Substitutions in a nanobody designed against a CD3324 family protein

The target is a CD3324 family protein from Terrisporobacter glycolicus.

Target sequence: MEGGYIYIPKKNKKSWGENTNTKNELKKRNEEILIKYSGGISVKDLANEYYLTQSSIRRIIRSLKK

Starting nanobody, numbered sequentially along the chain: QVQLVESGGGSVQAGGSLRLSCAASGYTSSISAMGWFRQAPGKEREGVAALSTDGGKTYYADSVKGRFTVSLDNAKNTVYLQMNSLKPEDTALYYCAAIRFHYDGDRFYGYTFYWGQGTQVTVSA

Predicted starting complex, target first:
Amino acid sequence: MEGGYIYIPKKNKKSWGENTNTKNELKKRNEEILIKYSGGISVKDLANEYYLTQSSIRRIIRSLKK
Amino acid sequence: QVQLVESGGGSVQAGGSLRLSCAASGYTSSISAMGWFRQAPGKEREGVAALSTDGGKTYYADSVKGRFTVSLDNAKNTVYLQMNSLKPEDTALYYCAAIRFHYDGDRFYGYTFYWGQGTQVTVSA
């Protein structure tokens, strides 16, 4: 069984939800990304939706490849 | 431990339909999402359809939107994939997957995927 990828958030000042609870939002974000990817949403579309680079999306989902 | 058992695969002509089932057993109370992946020969495994177990939100690959429907029967711990208007390019080994998220308090530490053994879907022209 493959273990999960742990995402450690980068410091980010303004490009992401200024009026949100950062801890709760990061938990929900990573869960949503993984579920959407499992449902076939592309890395490109996820990057666009979440204002992340494609490299960051790939890092979050990397363990699914094994 | 979670065990996943797929069924419902088979051969069908293009334009036909199949319904896949995946029954989950074992420690299922903390499963956060379930879905379907597929792998055609020579290709990487790809996501097809998934849903969250808490809200019923569903997600689909562009190539299957409008043709495939994923659903969940929580009482039976069973996820389904209804596949309509099948095309030869849908031919693949289809895997059921379940996801458990790991937390320590508020902190996300990762996830575990559980996989079935797969069920073959073959669509002839």

All structures and changes in binding described here are computed predictions, not laboratory measurements.

The first round tests A33D+Y109V, in CDR1 and CDR3 of the starting nanobody, which has no reliable pose from which to read contacts. The variant is predicted to bind the target less well. Its placement is equally uncertain, so no contact explains the decline, and the starting design remains the baseline.

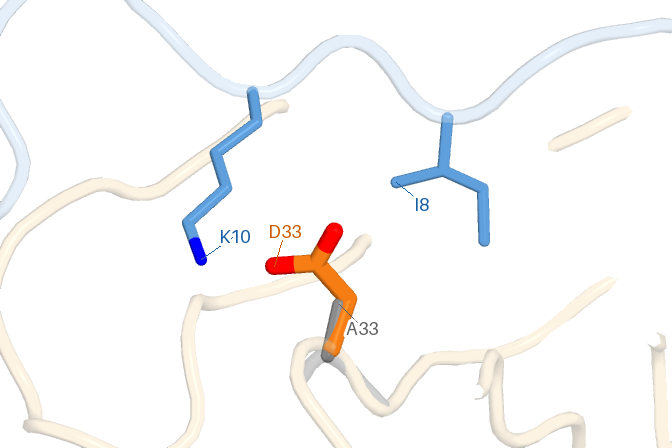
A33D near target Ile8 and Lys10, with the old binder overlaid on the new pose, the old side chain in gray, the new in orange and target residues in blue. In every panel, a dashed line is a polar contact in that particular model; the text goes by what most predictions agree on, which may be fewer bonds.

The second round, F101W+Y111N, replaces two CDR3 aromatics whose partners are likewise undefined. Placed in the baseline, the pair shifts predicted binding unfavorably. Again no dependable pose emerges to suggest why, and both substitutions are dropped.

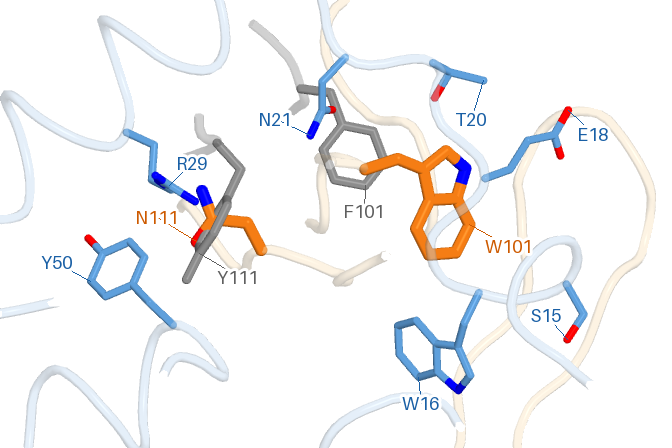
Y111N and F101W, with the old binder overlaid on the new pose, among target residues including Trp16, Arg29 and Tyr50.

Round three tries I99L+Y109T, also at CDR3 positions without assignable contacts. For the complex, this is a large predicted gain in affinity, and it becomes the baseline. A credible pose appears, with Leu99 resting on target Leu34 and Ile35 and Thr109 grazing target Leu64 and Lys66. Leucine may fit the hydrophobic helix face better than β-branched isoleucine, or losing the bulky tyrosine may let the loop settle; the round cannot separate these possibilities.

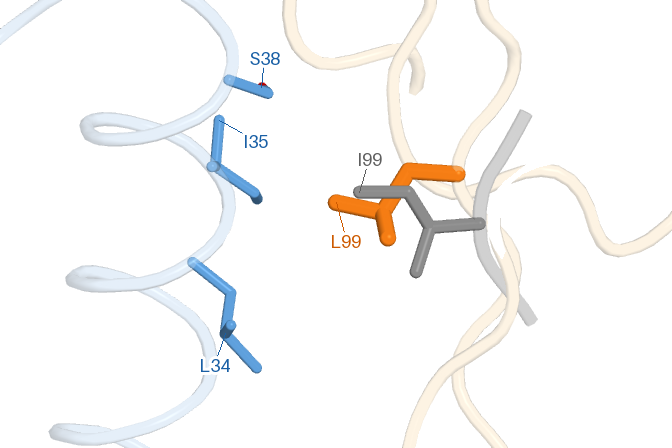
I99L beside target Leu34, Ile35 and Ser38.

Round four combines A50Y+S52N+F108W. In CDR2, Ala50 touches target Ser38 and Ser52 touches target Ile35, while Phe108 in CDR3 lies against target Lys27, Asn30, Glu31, Leu34 and Leu64. The variant is expected to bind far more weakly, and is discarded. The model can no longer place it with confidence. All three substitutions add bulk at existing contacts, so crowding is a plausible cause.

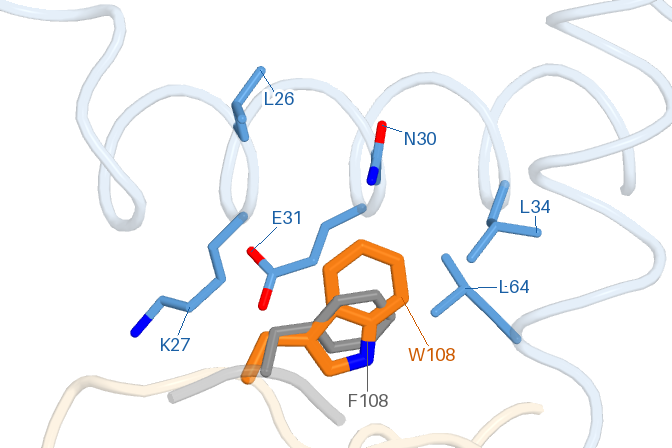
F108W, with the variant overlaid on the earlier pose, near target residues including Lys27, Asn30, Leu34 and Leu64.

Round five makes the single substitution F113Y, where the CDR3 phenylalanine sits against target Ser38. It shifts predicted binding favorably and joins the baseline. Tyr113 keeps the packing and adds a hydrogen bond to that serine. The gain probably comes from the new hydroxyl, which finds a polar partner without sacrificing the ring.

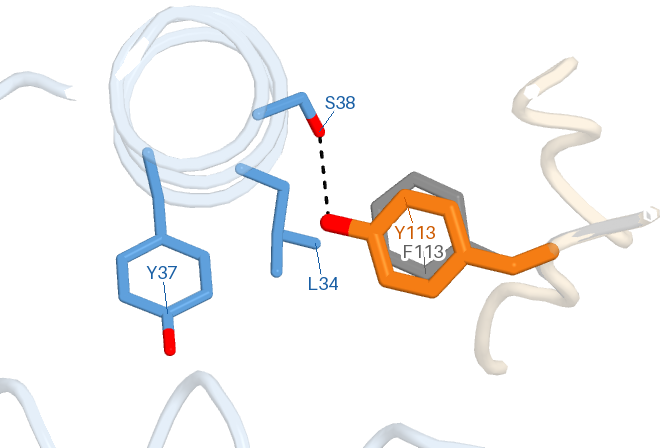
F113Y beside target Leu34, Tyr37 and Ser38.

Round six tests F101L+Y111A. The binder's Phe101 covers target Glu31, Leu34 and Ile35. Its Tyr111 packs against target Leu34, Ile61, Leu64 and Lys65, hydrogen-bonds to the Ile61 backbone, and pairs its own backbone with those of Leu64 and Lys66. The change is predicted to reduce affinity sharply and is not kept. Leu101 reaches only target Glu31, while Ala111 is left with Leu64 and a backbone bond to Lys65. Both positions lose target Leu34, suggesting that the smaller side chains leave the hydrophobic patch poorly covered.

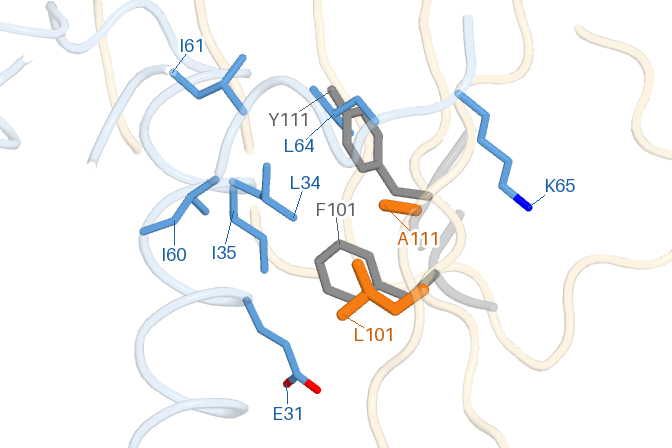
Y111A and F101L among target residues including Glu31, Leu34, Ile35, Ile61 and Leu64.

Round seven introduces S32T+F108W+G110S. Ser32 in CDR1 brushes target Ile35, Gly110 brushes target Leu64 and Lys66, and Phe108 has its five partners. The variant probably binds much worse, and the baseline stands. Thr32 changes little, but Trp108 retains only target Asn30, Ser110 makes no lasting contact, and the binder's Asp106 and Tyr111 each lose a backbone hydrogen bond. The larger ring, or the loss of glycine's flexibility, may displace CDR3.

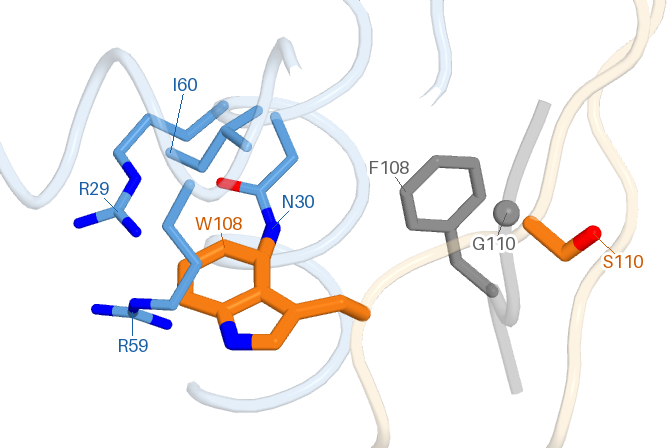
F108W and G110S, with the old binder overlaid on the new pose, near target Arg29, Asn30, Arg59 and Ile60.

Round eight examines Y103K. Tyr103, in CDR3, leans on target Lys27 and hydrogen-bonds to target Glu31. Lysine here shifts predicted binding strongly for the worse and is rejected. No reliable pose remains. Although lysine could in principle pair with the glutamate, it lacks the rigid ring and may be repelled by target Lys27.

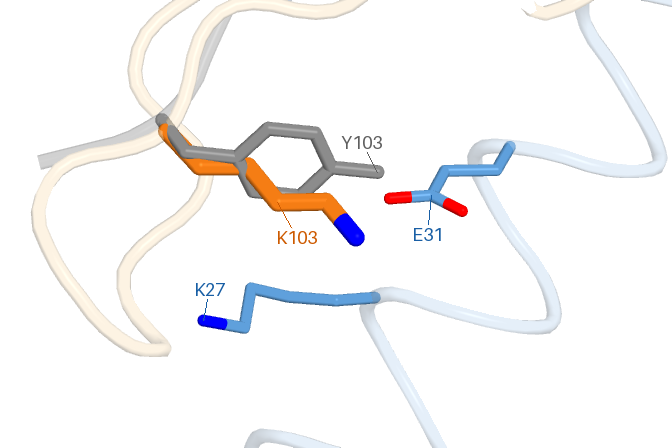
Y103K beside target Lys27 and Glu31.

Round nine, Y103V+Y111D, replaces both the tyrosine at target Lys27 and Glu31 and the one spanning target Leu34 and Ile61 to Lys66. The result is a large computed loss of affinity, and neither substitution is retained. The complex becomes ill-defined. Valine cannot supply the side-chain hydrogen bond, and aspartate would bring a charge into largely hydrophobic surroundings; either could be responsible.

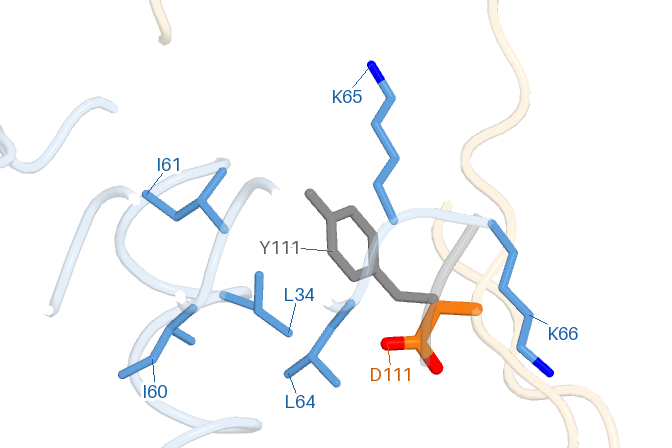
Y111D, with the variant overlaid on the earlier pose, near target residues including Leu34, Ile61, Leu64 and Lys65.

Round ten tests Y103L alone, again at the tyrosine touching target Lys27 and Glu31. The variant is predicted to bind much more weakly and is set aside. Leu103 still meets the lysine, but the hydrogen bond to the glutamate is gone. Elsewhere, the binder's Asp106 loses its backbone bond to target Lys27, and Tyr111 its packing on target Ile61. Hydrophobic contact alone seems insufficient here, perhaps because the tyrosine also steadies the loop.

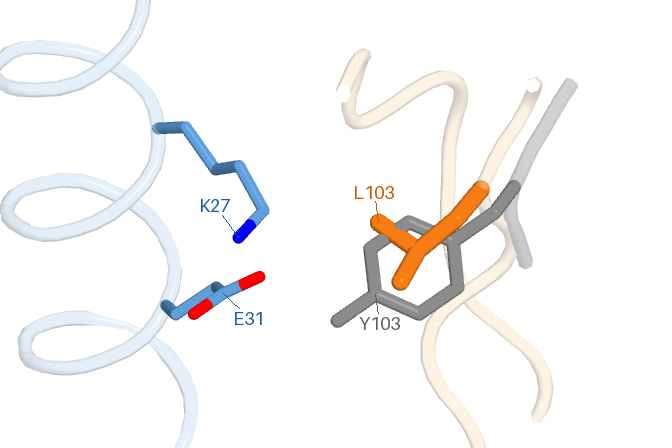
Y103L beside target Lys27 and Glu31.

Round eleven tries H102R+Y103A+Y111L, changing the histidine that rests on target Lys66 along with the same two tyrosines. In the baseline, this set shifts modelled binding very unfavorably, so it is dropped. The pose is again uncertain. Losing Tyr103 could suffice, given the single substitutions there, so little can be concluded about Arg102 or Leu111.

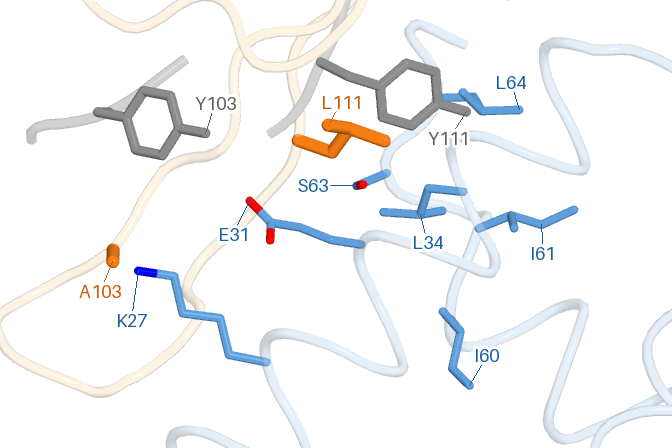
Y111L and Y103A among target residues including Lys27, Glu31, Leu34, Ile61 and Leu64.

Round twelve combines S32V+F101H+Y113Q. Ser32 lightly touches target Ile35, Phe101 covers target Glu31, Leu34 and Ile35, and Tyr113 packs against and bonds to target Ser38. The change lowers predicted affinity and is not adopted. Val32 now touches target Glu31, and His101 hydrogen-bonds to it, while Gln113 keeps a bond to target Ser38 and reaches Leu64. However, position 101 loses its hydrophobic contacts, and the binder's Leu99 leaves target Ile35. New polar contacts apparently do not repay the lost packing.

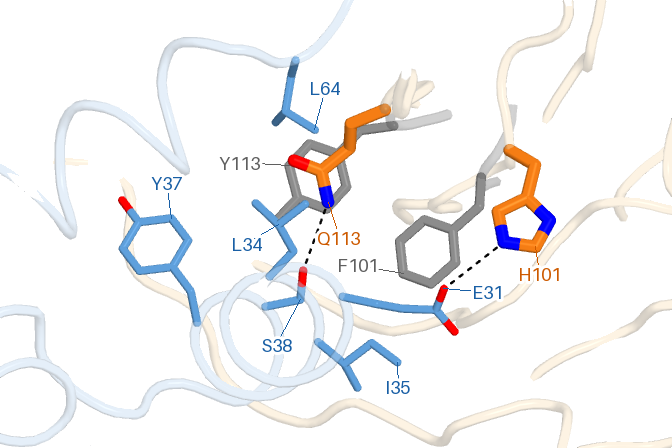
Y113Q and F101H among target residues including Glu31, Leu34, Ile35 and Ser38.

Round thirteen tests Y103K+F108M, removing two rings that both touch target Lys27 and Glu31. The variant is expected to bind far worse and is discarded. It has no trustworthy pose, as with Y103K alone, so the effect of methionine cannot be judged.

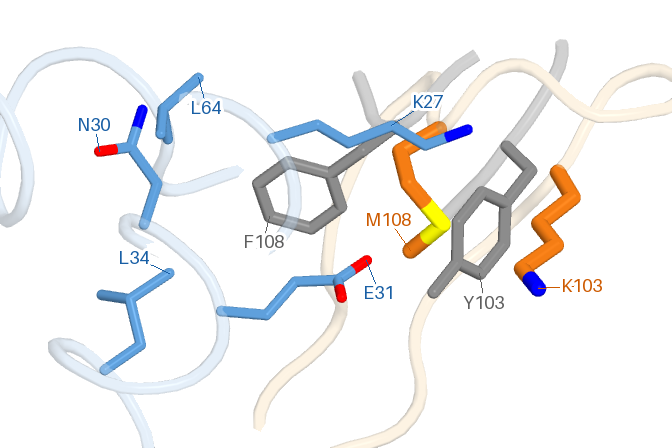
F108M and Y103K, with the variant overlaid on the earlier pose, near target Lys27, Asn30, Glu31, Leu34 and Leu64.

Round fourteen introduces S32D+F108Y+Y113I, at the binder's slight contact with target Ile35, its broad contact from Lys27 to Leu64, and its bond to Ser38, respectively. Together they shift predicted binding steeply downward, leaving the baseline unchanged. Asp32 finds no steady partner, Tyr108 keeps only target Asn30, and Ile113 trades target Ser38 for Leu64. Tyr108 resembles Trp108 in round seven, hinting that the site has no room beyond phenylalanine, although the lost hydrogen bond may also matter.

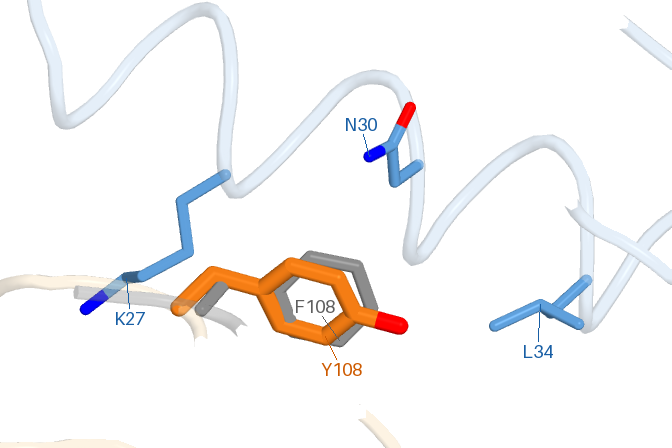
F108Y, with the old binder overlaid on the new pose, near target Lys27, Asn30 and Leu34.

Round fifteen tries K57R+F108L+T112D. Lys57 in CDR2 has no stable contact, Phe108 still touches its five target residues, and Thr112 in CDR3 skims target Lys66. The change enhances predicted affinity, and all three substitutions enter the baseline. Arg57 remains free, Asp112 only skims the lysine, and Leu108 keeps target Asn30, Glu31 and Leu64. The binder's Ala50 and Asp106 lose their contacts with target Ser38 and Lys27, so the contacts do not explain the gain. Leucine may fit more easily, or aspartate may complement the target's lysine-rich end, but neither is tested alone.

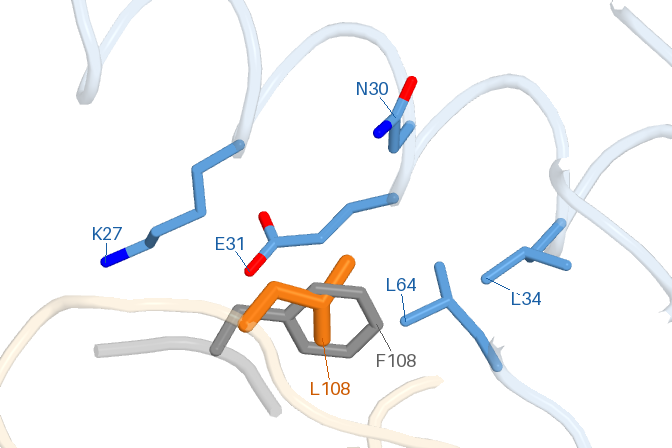
F108L beside target Lys27, Asn30, Glu31, Leu34 and Leu64.

Round sixteen tests L99M, where the leucine now rests on target Ile35. The variant is predicted to bind much less well, and leucine stays. Met99 touches target Leu34 instead. Since both side chains are hydrophobic, shape probably matters here, with the flexible, unbranched methionine filling the space less effectively.

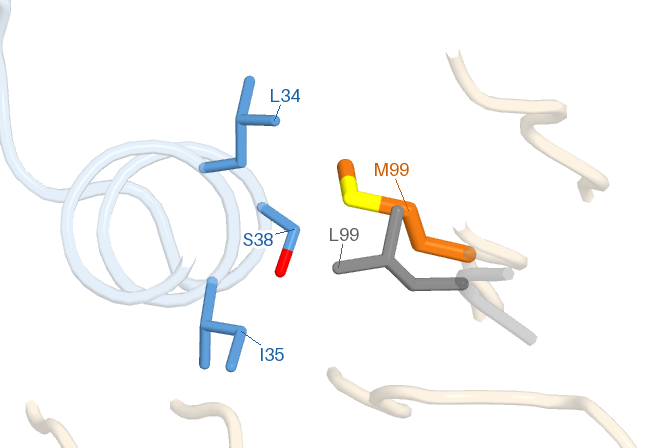
L99M beside target Leu34, Ile35 and Ser38.

Round seventeen combines Y59D+Y103Q+Y111D. Tyr59 in CDR2 lies against target Ile35 and Lys36, Tyr103 holds target Lys27 and Glu31, and Tyr111 retains its network around target Leu34 and Ile61 to Lys66. The set shifts predicted binding very unfavorably and is rejected. No convincing pose survives, probably because three packed rings give way to smaller polar groups, though their separate contributions are unknown.

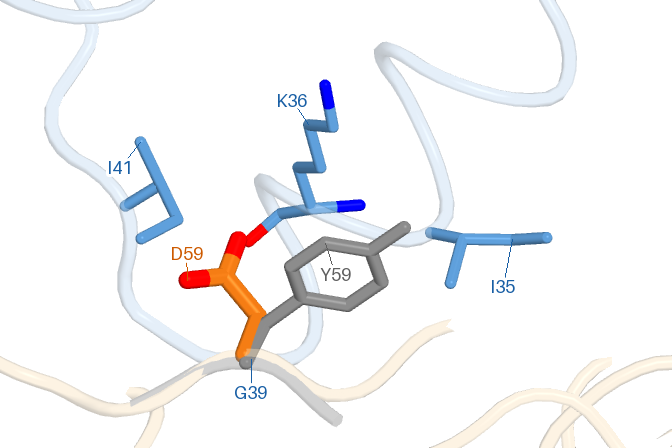
Y59D, with the variant overlaid on the earlier pose, near target Ile35, Lys36, Gly39 and Ile41.

The best design is the baseline from round fifteen, carrying K57R+I99L+F108L+Y109T+T112D+F113Y. It is predicted to bind far better than the start, with a confidently modelled interface.

Final sequence: QVQLVESGGGSVQAGGSLRLSCAASGYTSSISAMGWFRQAPGKEREGVAALSTDGGRTYYADSVKGRFTVSLDNAKNTVYLQMNSLKPEDTALYYCAALRFHYDGDRLTGYDYYWGQGTQVTVSA

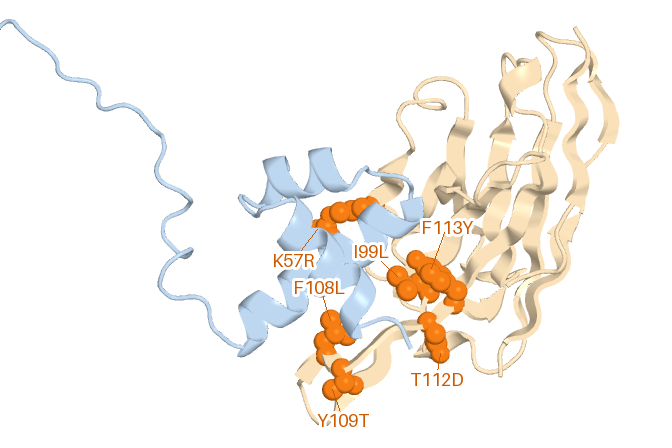
The final complex, with the target in pale blue, the binder in pale orange and side chains that differ from the start as orange spheres.

The predictions favor a binder that covers the target's hydrophobic Leu34, Ile35, Ile61 and Leu64 and makes hydrogen bonds around them. CDR3 does most of this, with leucine at 99, phenylalanine at 101, and tyrosine at 111 for both packing and bonding to the target backbone. Tyrosines at 103 and 113 each combine a ring with a hydrogen bond, to target Glu31 and Ser38 respectively. Position 108 accommodates leucine or phenylalanine. Outside CDR3, the binder's Ala33, Ser52 and Tyr59 surround target Ile35, and framework Phe37 and Ala61 meet target Ser38 to Gly40.

The predictions argue most directly against replacing Tyr103 or putting methionine at 99. On the weaker evidence of combined substitutions, they also disfavor larger rings at 108, added bulk at 50 and 52, and small or polar residues at 101 and 111. The binder's Asp62 lies close to the like-charged target Asp45, a possible liability that remains untested.